# Substitutions in a minibinder against nicotinamide N-methyltransferase

The binder covers a surface of nicotinamide N-methyltransferase from Helotiales where loops and helices present tryptophan, tyrosine and phenylalanine side chains, with charged residues nearby. It is a helical minibinder of 69 residues. Nothing here rests on binding measurements: every structure and every effect is a prediction.

Target sequence: MSRVLTDKIRVEPEFTEPEDYLQTSLSVLFPDDIQNQHGDRDQHIVYTSPTLGEIILELSAPAGEKGRLLFAHYLWNAGLQLAELFEDGDGKRGGRERWEVTGESVLEVGSGTGLAGIVTALMGAKEVVLSDYPDENVLANLRKNVAKNIEANGFGDVTVQGHEWGVLDDQFSIDNKERFTRVIASDCLWMPWQHENLLKSIRWFLKEDGRAWICAGFHTGRELMRGFFEEEKLAAAGLEIESIYERDANGVEREWVTDRGAEDRDAIARKRWLVIAILKRR

Starting binder sequence: MKVTEEDIYSIIEFVYLDFLSDTDDEEEDKKRIDELFDLALENIDEFKEVMRKAQNPETIAKYLRKLLQ

Modelled complex:
């Protein structure tokens, strides 16, 4: 019995075309080549929790003639990893208490499908704001996922908000300066030119004794992504690392390092590993 | 917001290899990545706007596919 990160999800409806079966067969034949993004056009994803039940995530589809096979993958493994941590804790890294959400005020940036933030609401967060770039389609899909999973179950104060990283002079940013006890960013590090903007947003919204929960795959390679975690860059933003480590899709953990040589150029190895970090204010 | 040519190349490489490549030929992939990089620079204002709005790699992939047509 395998405890692979992706065992908690399935895609519905299942494959209906011969080429879809071939794609699935290749994954079965090459188990080390794990899928790091999930879903396709006209599908939804089901996250199955033994304690929370099923969470159904609709995928954002382009309007009009823009629906495409190539562009339908919106759920990423970093969100899955955070959801697992919120439910089960991390026994090796301080257990459930480090990932406890009960009673917390949570902001998620770059929410995507919203899985991580939705799980925090279902786990008892006092309030949750799910935010993403202020695009009509992105926000509409996020609201749909909140409605489907939160309103149907009668849980808590969950809202959806547009937010562009580093843009802090709008009313939402002004009203919520240093207000959240937790800030979540999952798979937000693949754009190195956005690292400073993201750090500005995190620091702005984070309460003095709050924590930021960061999880990301190595999509643009460790060399460019590691810049987010540079001590000087963090310090300039008023933040520091409380905890940082790497965890693969099978739950194997290793230390965070800034250079892993040839592995950093191996696409299969990159897809398996996530960096998991907790930031705090200096 | 500064976007370096190194940033642009790295994004194109990531998005091409994960979303657009249909071959195991590293030399062919590099040619395509280099071509897309040149096209992105030729359309730099438009590419920067796409990047500024992107919150996931698929947004970039859609644009790169458009550049190849």
């Amino acid at each position: 019995m395998s405890r692979v990160l992706t065992d908690k999800i399935r895609v519905e409806p299942e494959f209906t075309e011969p080429e879809d079966y071939l794609q699935t067969s290749l994954s079965v034949l090459f188990p080390d080549d794990i899928q790091n993004q999930h879903g396709d056009r006209d599908q939804h994803i089901v996250y199955t929790s033994p304690t929370l039940g099923e969470i159904i995530l609709e995928l954002s589809a382009p309007a009009g003639e823009k629906g495409r096979l190539l562009f339908a993958h919106y759920l990423w493994n970093a969100g899955l990893q955070l959801a697992e941590l919120f439910e089960d804790g991390d026994g090796k890294r301080g257990g459930r208490e480090r990932w406890e959400v009960t009673g917390e005020s949570v902001l998620e940036v770059g929410s995507g499908t919203g899985l991580a933030g939705i799980v925090t609401a279902l786990m008892g967060a006092k309030e949750v704001v799910l935010s993403d770039y202020p695009d009509e389609n992105v926000l509409a899909n996020l609201r749909k996922n909140v409605a489907k999973n939160i309103e149907a179950n009668g849980f808590g104060d969950v809202t959806v908000q547009g937010h562009e990283w580093g843009v802090l002079d709008d009313q939402f940013s002004i009203d919520n300066k240093e207000r959240f006890t937790r800030v979540i960013a999952s798979d937000c590090l693949w754009m190195p030119w956005q690292h400073e903007n993201l750090l500005k947003s995190i620091r702005w919204f984070l309460k003095e004794d709050g924590r930021a929960w960061i999880c990301a795959g190595f999509h643009t390679g460790r060399e460019l992504m590691r810049g987010f975690f540079e001590e000087e860059k963090l310090a300039a933003a008023g933040l520091e690392i409380e905890s940082i480590y790497e965890r693969d899709a099978n739950g194997v953990e290793r230390e965070w390092v800034t250079d892993r040589g040839a592995e950093d150029r191996d696409a299969i190895a990159r897809k398996r590993w996530l960096v998991i970090a907790i930031l705090k204010r200096r | 917001m500064k976007v370096t040519e190194e940033d642009i190349y790295s994004i194109i490489e990531f998005v091409y290899l994960d979303f657009l490549s249909d071959t195991d030929d590293e030399e062919e992939d590099k040619k395509r990545i280099d071509e897309l990089f040149d096209l992105a620079l030729e359309n730099i204002d438009e590419f920067k706007e796409v990047m500024r709005k992107a919150q996931n790699p698929e947004t970039i992939a859609k644009y790169l596919r458009k550049l190849l047509q």

At the outset, binder helix 1 lays I11 against target W190 and W193, and F14 against target W190, H219 and T220. Binder helix 3 reaches target Y133, E164 and W193, while helix 4 lies against W190 and the stretch from F71 to W76. Each step makes substitutions in the parent sequence, meaning the best design so far, and is compared with it.

1. R52K+Q55A ranks worse than the parent sequence and is dropped. Binder R52, in helix 3, forms a hydrogen bond to target Y133 and a salt bridge with E164, while binder Q55 rests on Y133 from the following loop. Lysine keeps the charge but lacks arginine's broad hydrogen-bonding group, and alanine removes most of a side chain. Either loss could matter, but the model cannot place the variant reliably.

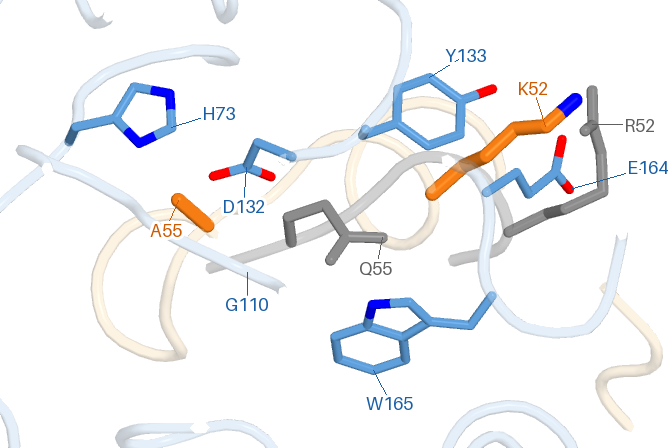
R52K+Q55A near target Y133 and E164, with old side chains in gray, new ones in orange and target residues in blue. Throughout, dashed lines are the polar contacts of just the one model drawn; a bond that most other predictions lack is treated as absent in the text.

2. With D7G+F14L+A61E, predicted binding is weaker, so the parent sequence stays. Binder D7 in helix 1 and A61 in helix 4 have no lasting target contacts, whereas F14 sits against target W190, H219 and T220. Losing that ring is a plausible cause, although glycine can also destabilize a helix. The variant's position is too uncertain to show what happens.

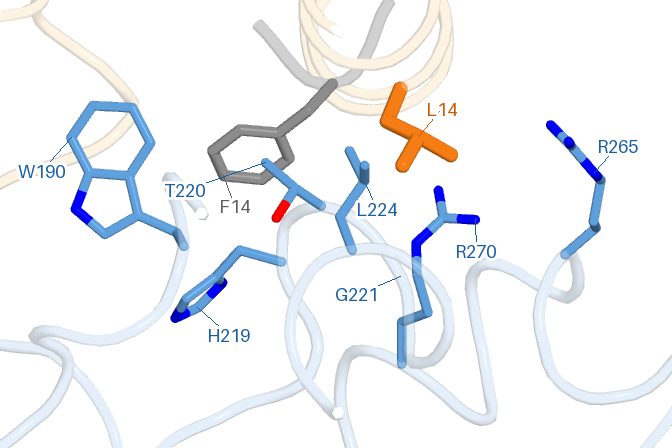
F14L beside target W190, H219 and T220.

3. F19S+K53R ranks about level with the parent sequence and is not kept. Binder F19, in helix 1, gives up its packing against target Q37 and W76, and the serine only grazes R68 and L70 through A72. In helix 3, binder K53 lies on target Y133, while its replacement just brushes Q194. The binder adopts a different pose, so the tie says little about either side chain in its original setting.

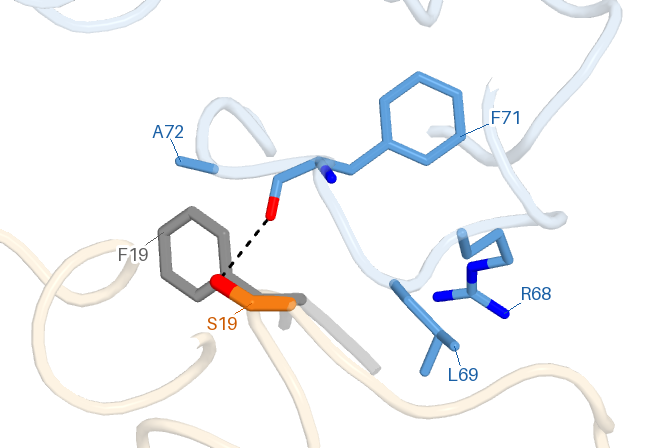
F19S near target R68, F71 and A72, with the old binder overlaid on the new pose.

4. K62R leaves predicted binding essentially unchanged, and the lysine stays. Binder K62, in helix 4, lies near the similarly charged target R68, whereas the arginine makes no persistent contact. Removing an apparent repulsion brings no benefit, which suggests that it costs little in the first place.

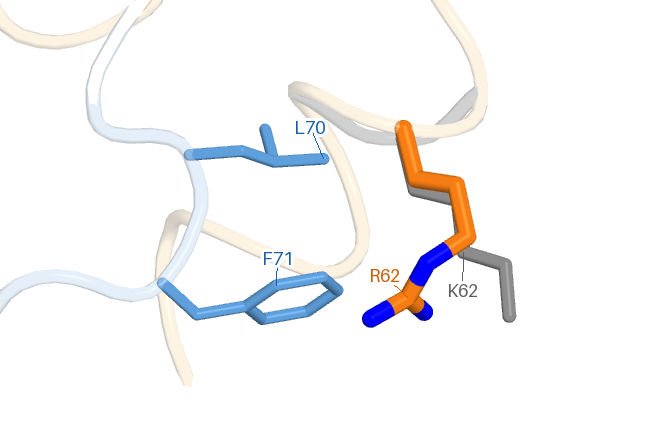
K62R near target L70 and F71, with the old binder overlaid on the new pose.

5. F14W is about as likely to bind as the parent sequence, by the model, and is not adopted. The tryptophan preserves the contacts with target W190, H219 and T220 and also reaches W76. The site appears to have room for a larger aromatic ring without rewarding the extra surface.

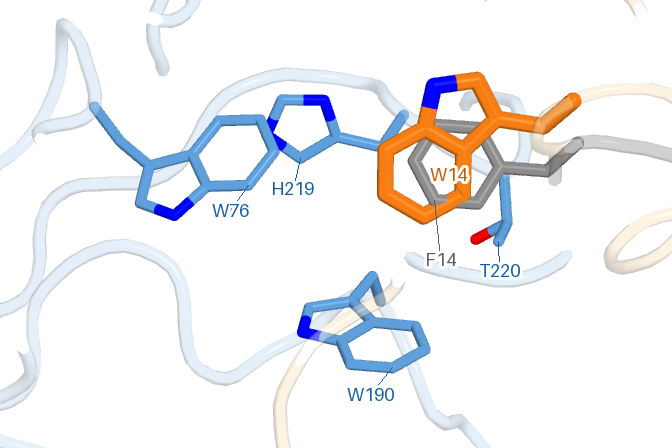
F14W among target W76, W190, H219 and T220.

6. I11K+N56Q+E58P ranks worse and is discarded. In the parent sequence, I11 meets target W190 and W193, loop residue N56 lightly touches target Y74 and W190, and E58 in helix 4 lies against target F71, A72 and Y74. No dependable arrangement emerges for the variant. Burying a lysine may be costly, and proline restricts the backbone, but the three effects cannot be separated here.

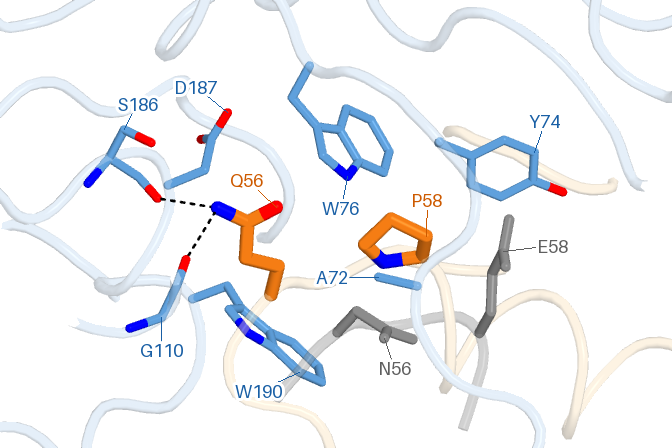
N56Q and E58P near target A72, Y74, G110 and W190.

7. D7I makes no real difference to the ranking and is not carried forward. Where the aspartate has no regular partner, isoleucine settles against target P192 and W193. The binder shifts, bringing its M1 onto target P192, its Q55 onto target W165, and its R52 into a backbone hydrogen bond with target Q194. Added contacts evidently do not guarantee a better prediction.

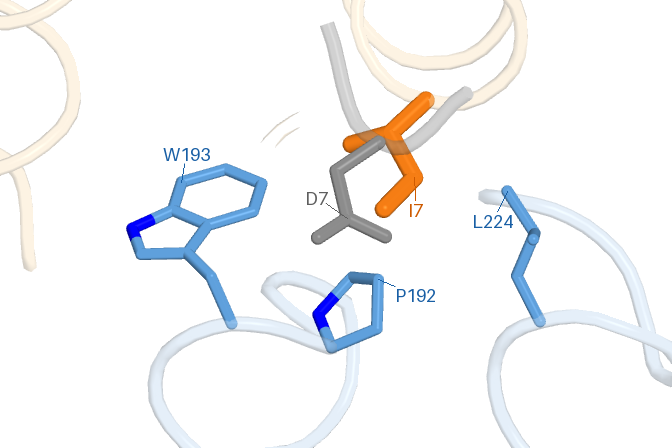
D7I beside target P192, W193 and L224.

8. Predicted binding is far weaker for I11D+N56M+R65A, which is set aside. Binder N56 has only faint contacts, and R65 in helix 4 merely skims target L70, so I11 is the most engaged of the three. Aspartate is costly to strip of water and probably suits target W190 and W193 poorly. That remains an inference, since the substitutions come together and the modelled complex is unreliable.

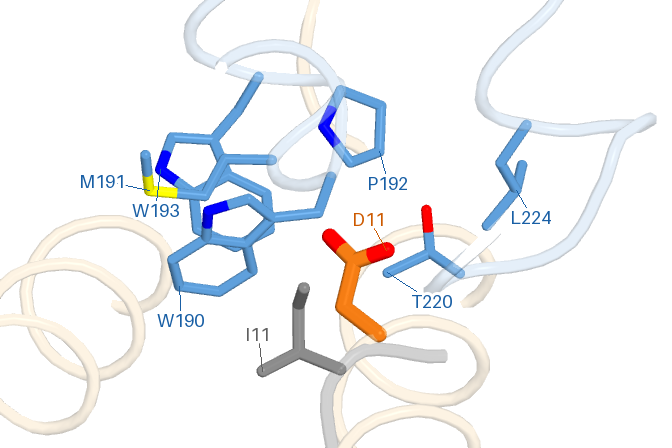
I11D near target W190 and W193, with the variant superimposed on the earlier design's pose.

9. I11W alone ranks worse, and isoleucine remains. The parent sequence fits this side chain against target W190 and W193, but the variant finds no convincing placement. Because tryptophan is also hydrophobic, the likely difficulty is size or shape. Binder position 11 seems less tolerant of bulk than position 14, one helical turn away.

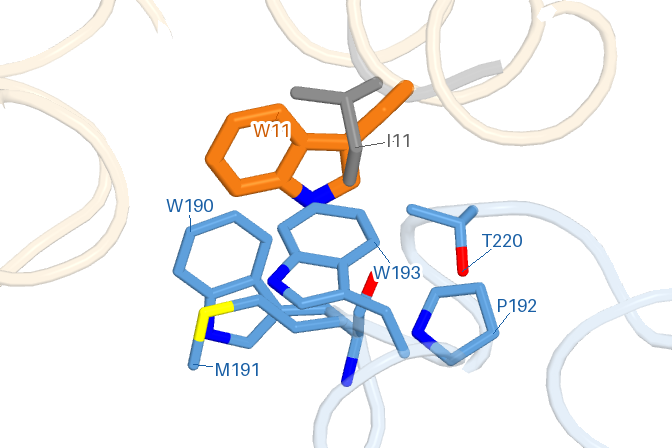
I11W near target W190, M191 and W193, with the variant superimposed on the earlier design's pose.

10. E58M ranks much the same, so the parent sequence is retained. Methionine keeps the glutamate's contact with target F71 but loses A72 and Y74. As the pose adjusts, binder P57 leaves target W76, binder Q55 packs against target W165 and hydrogen-bonds to its backbone, and binder R52 gains a backbone hydrogen bond with target Q194. These gains and losses may roughly cancel.

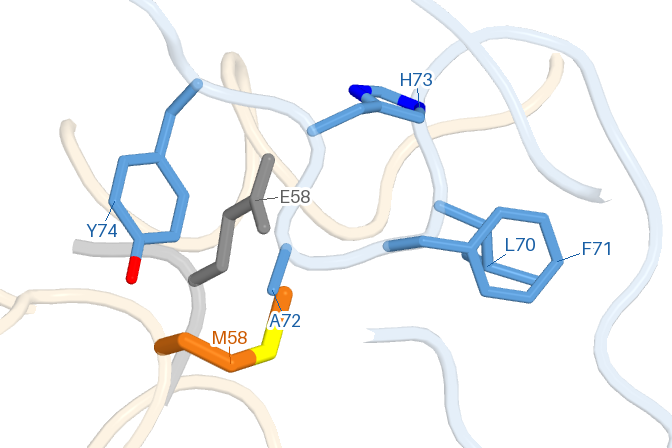
E58M beside target F71, A72 and Y74.

11. D7E+S10A ranks better and becomes the parent sequence. Glutamate, one methylene longer than aspartate, reaches from helix 1 to target P192 and L224. Binder S10 lies against L224, whereas alanine only brushes it and T220. The binder shifts, its F19 gaining target F71 and its P57 losing target W76. The added reach may help, as may the greater helix-forming tendency of both new residues, but neither substitution is tested alone.

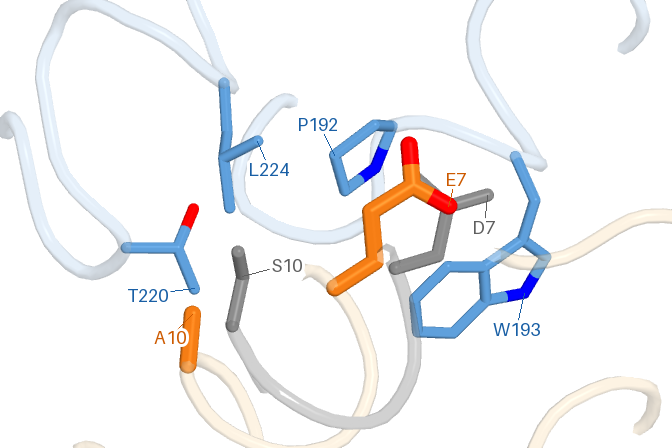
D7E+S10A near target P192, T220 and L224.

12. F14V+L20N is less likely to bind, by the model, and is dropped. Valine retains target T220 but loses W190 and H219, and binder position 20, also in helix 1, gives up a glancing contact with target R68. In the shifted pose, binder E7 leaves target P192, and a salt bridge between binder D18 and target K271 breaks. As in step 2, a smaller aliphatic residue seems a poor replacement for the ring.

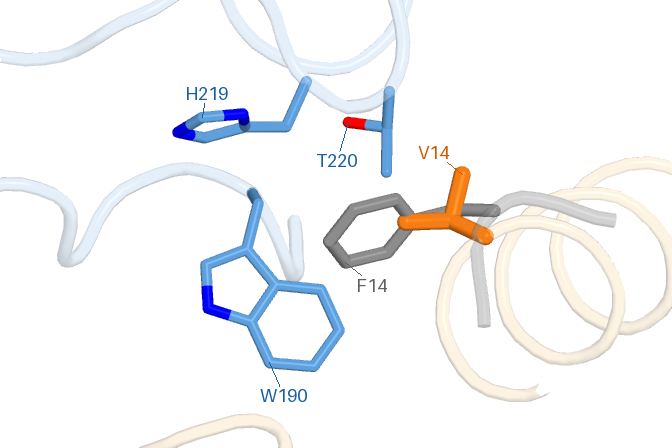
F14V with target W190, H219 and T220.

13. F14H+K53I weakens predicted binding, leaving the parent sequence in place. Histidine hydrogen-bonds to the backbone of target T220 and contacts T220 and L224, but loses W190 and H219. Binder position 53 moves from target Y133 to L70. With the shift, binder A10 and I11 gain target L224, binder E7 loses target P192 and L224, and binder D18 switches its salt bridge from target K271 to R270. A small polar ring may suit this site less well than phenylalanine, though K53I could also contribute.

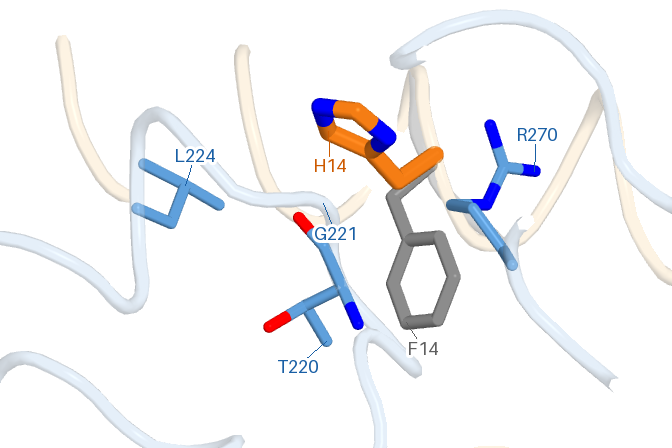
F14H near target T220, L224 and R270, with the old binder overlaid on the new pose.

14. N56Q makes predicted binding far stronger and joins the parent sequence. Asparagine in this binder loop hardly reaches target W190. Glutamine instead hydrogen-bonds to target D132 and the backbone of G110, and rests against G112. The pose shifts, and neighboring binder Q55 gains packing against target D132 and hydrogen bonds to the backbones of Y133 and H163. The extra methylene probably brings the amide within range of its partners and helps seat the loop. The same substitution appears in step 6, where its companions or the earlier parent sequence may mask its value.

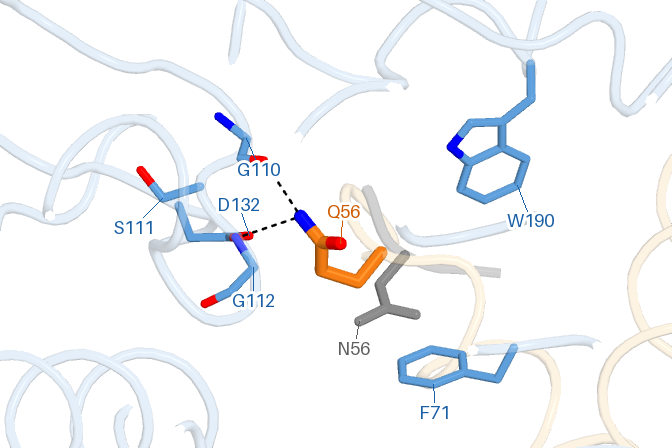
N56Q among target G110, G112, D132 and W190.

15. E7F+D18N+D22N ranks worse and is not kept. Phenylalanine touches target P192, W193 and L224, as binder E7 now does, and a shift adds binder M1 against P192. In helix 1, D18N reduces the salt bridge with target K271 to a slight touch, while D22N in the next loop loses a marginal contact with target K66. The missing salt bridge is a reasonable suspect, although all three substitutions remove negative charge.

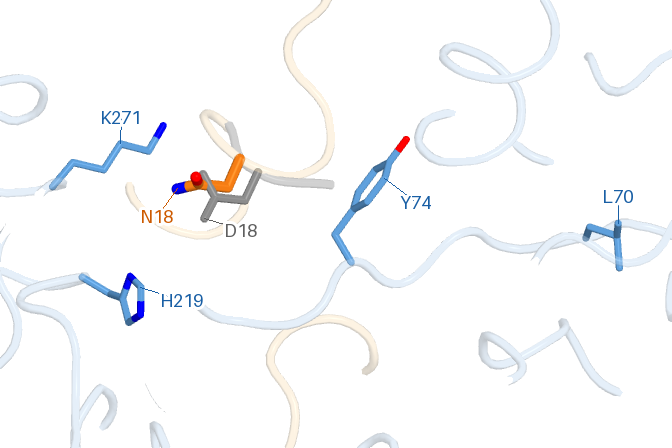
D18N near target H219 and K271.

16. By the model, R52Y is less likely to bind, so arginine stays. Tyrosine packs against and hydrogen-bonds to target E164, and adds a backbone hydrogen bond with Q194. However, the salt bridge with E164 and the hydrogen bond to Y133 disappear. Together with step 1, this suggests that the site favors arginine's combination of positive charge and hydrogen-bonding reach.

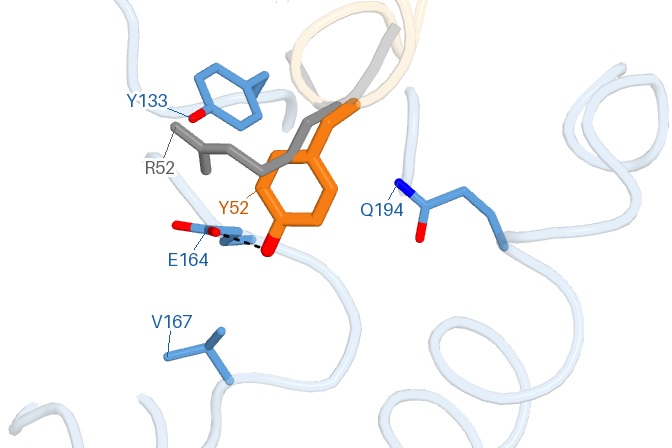
R52Y beside target Y133, E164 and Q194.

17. I11V+M51L+I60V ranks better, and all three substitutions are carried forward. Binder V11 keeps target W190 and W193 while giving up the isoleucine's contacts with M191 and T220. Binder L51 in helix 3 still meets W193, and V60 in helix 4 still meets W190. The contacts do not explain the gain. Compact side chains may fit better around the tryptophans or within the binder itself, but no single substitution can be credited.

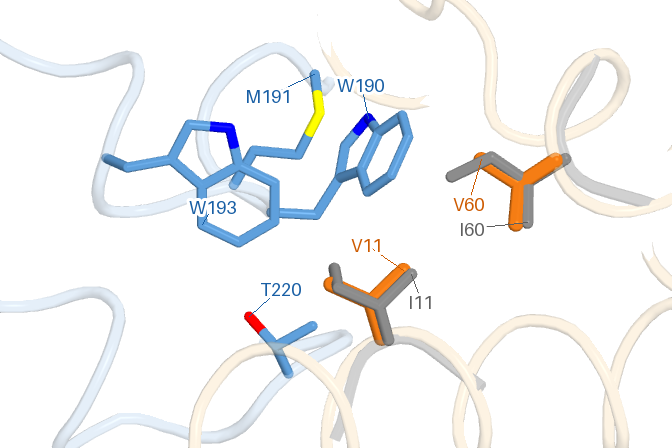
I11V and I60V near target W190, M191, W193 and T220.

The best design overall comes from step 17 and carries D7E+S10A+I11V+M51L+N56Q+I60V. It ranks far better than the start, and its interface is predicted with confidence.

Final binder sequence: MKVTEEEIYAVIEFVYLDFLSDTDDEEEDKKRIDELFDLALENIDEFKEVLRKAQQPETVAKYLRKLLQ

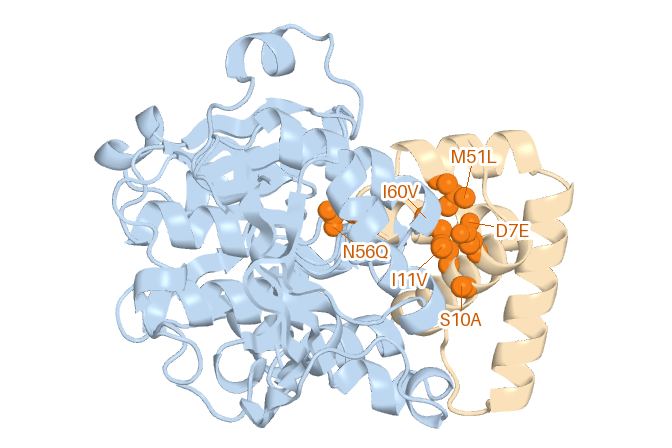
The whole final complex, with the target in pale blue, the binder in pale orange and side chains that differ from the start as orange spheres.

The predictions favor a binder that covers target W190 and W193 with modestly sized hydrophobic side chains. Binder V11 touches both, with M1, V3 and L51 on W193 and P57 and V60 on W190. Beside them, binder position 14 does best with a large aromatic ring, phenylalanine or tryptophan, against target W190, H219 and T220.

Around this patch, the model prefers polar residues of suitable length and charge. The clearest case is glutamine at binder position 56, reaching target G110 and D132, with binder Q55 bonding to the target backbone alongside it. Arginine is favored at position 52, facing target Y133 and E164. Combined substitutions give less direct support for glutamate at 7 paired with alanine at 10, and for aspartate at 18 opposite target K271.

The predictions argue against tryptophan at binder position 11 and tyrosine at 52, each tested alone. With less certainty, because other substitutions accompany them, they also discourage a charged residue at 11 and a smaller or polar residue at 14.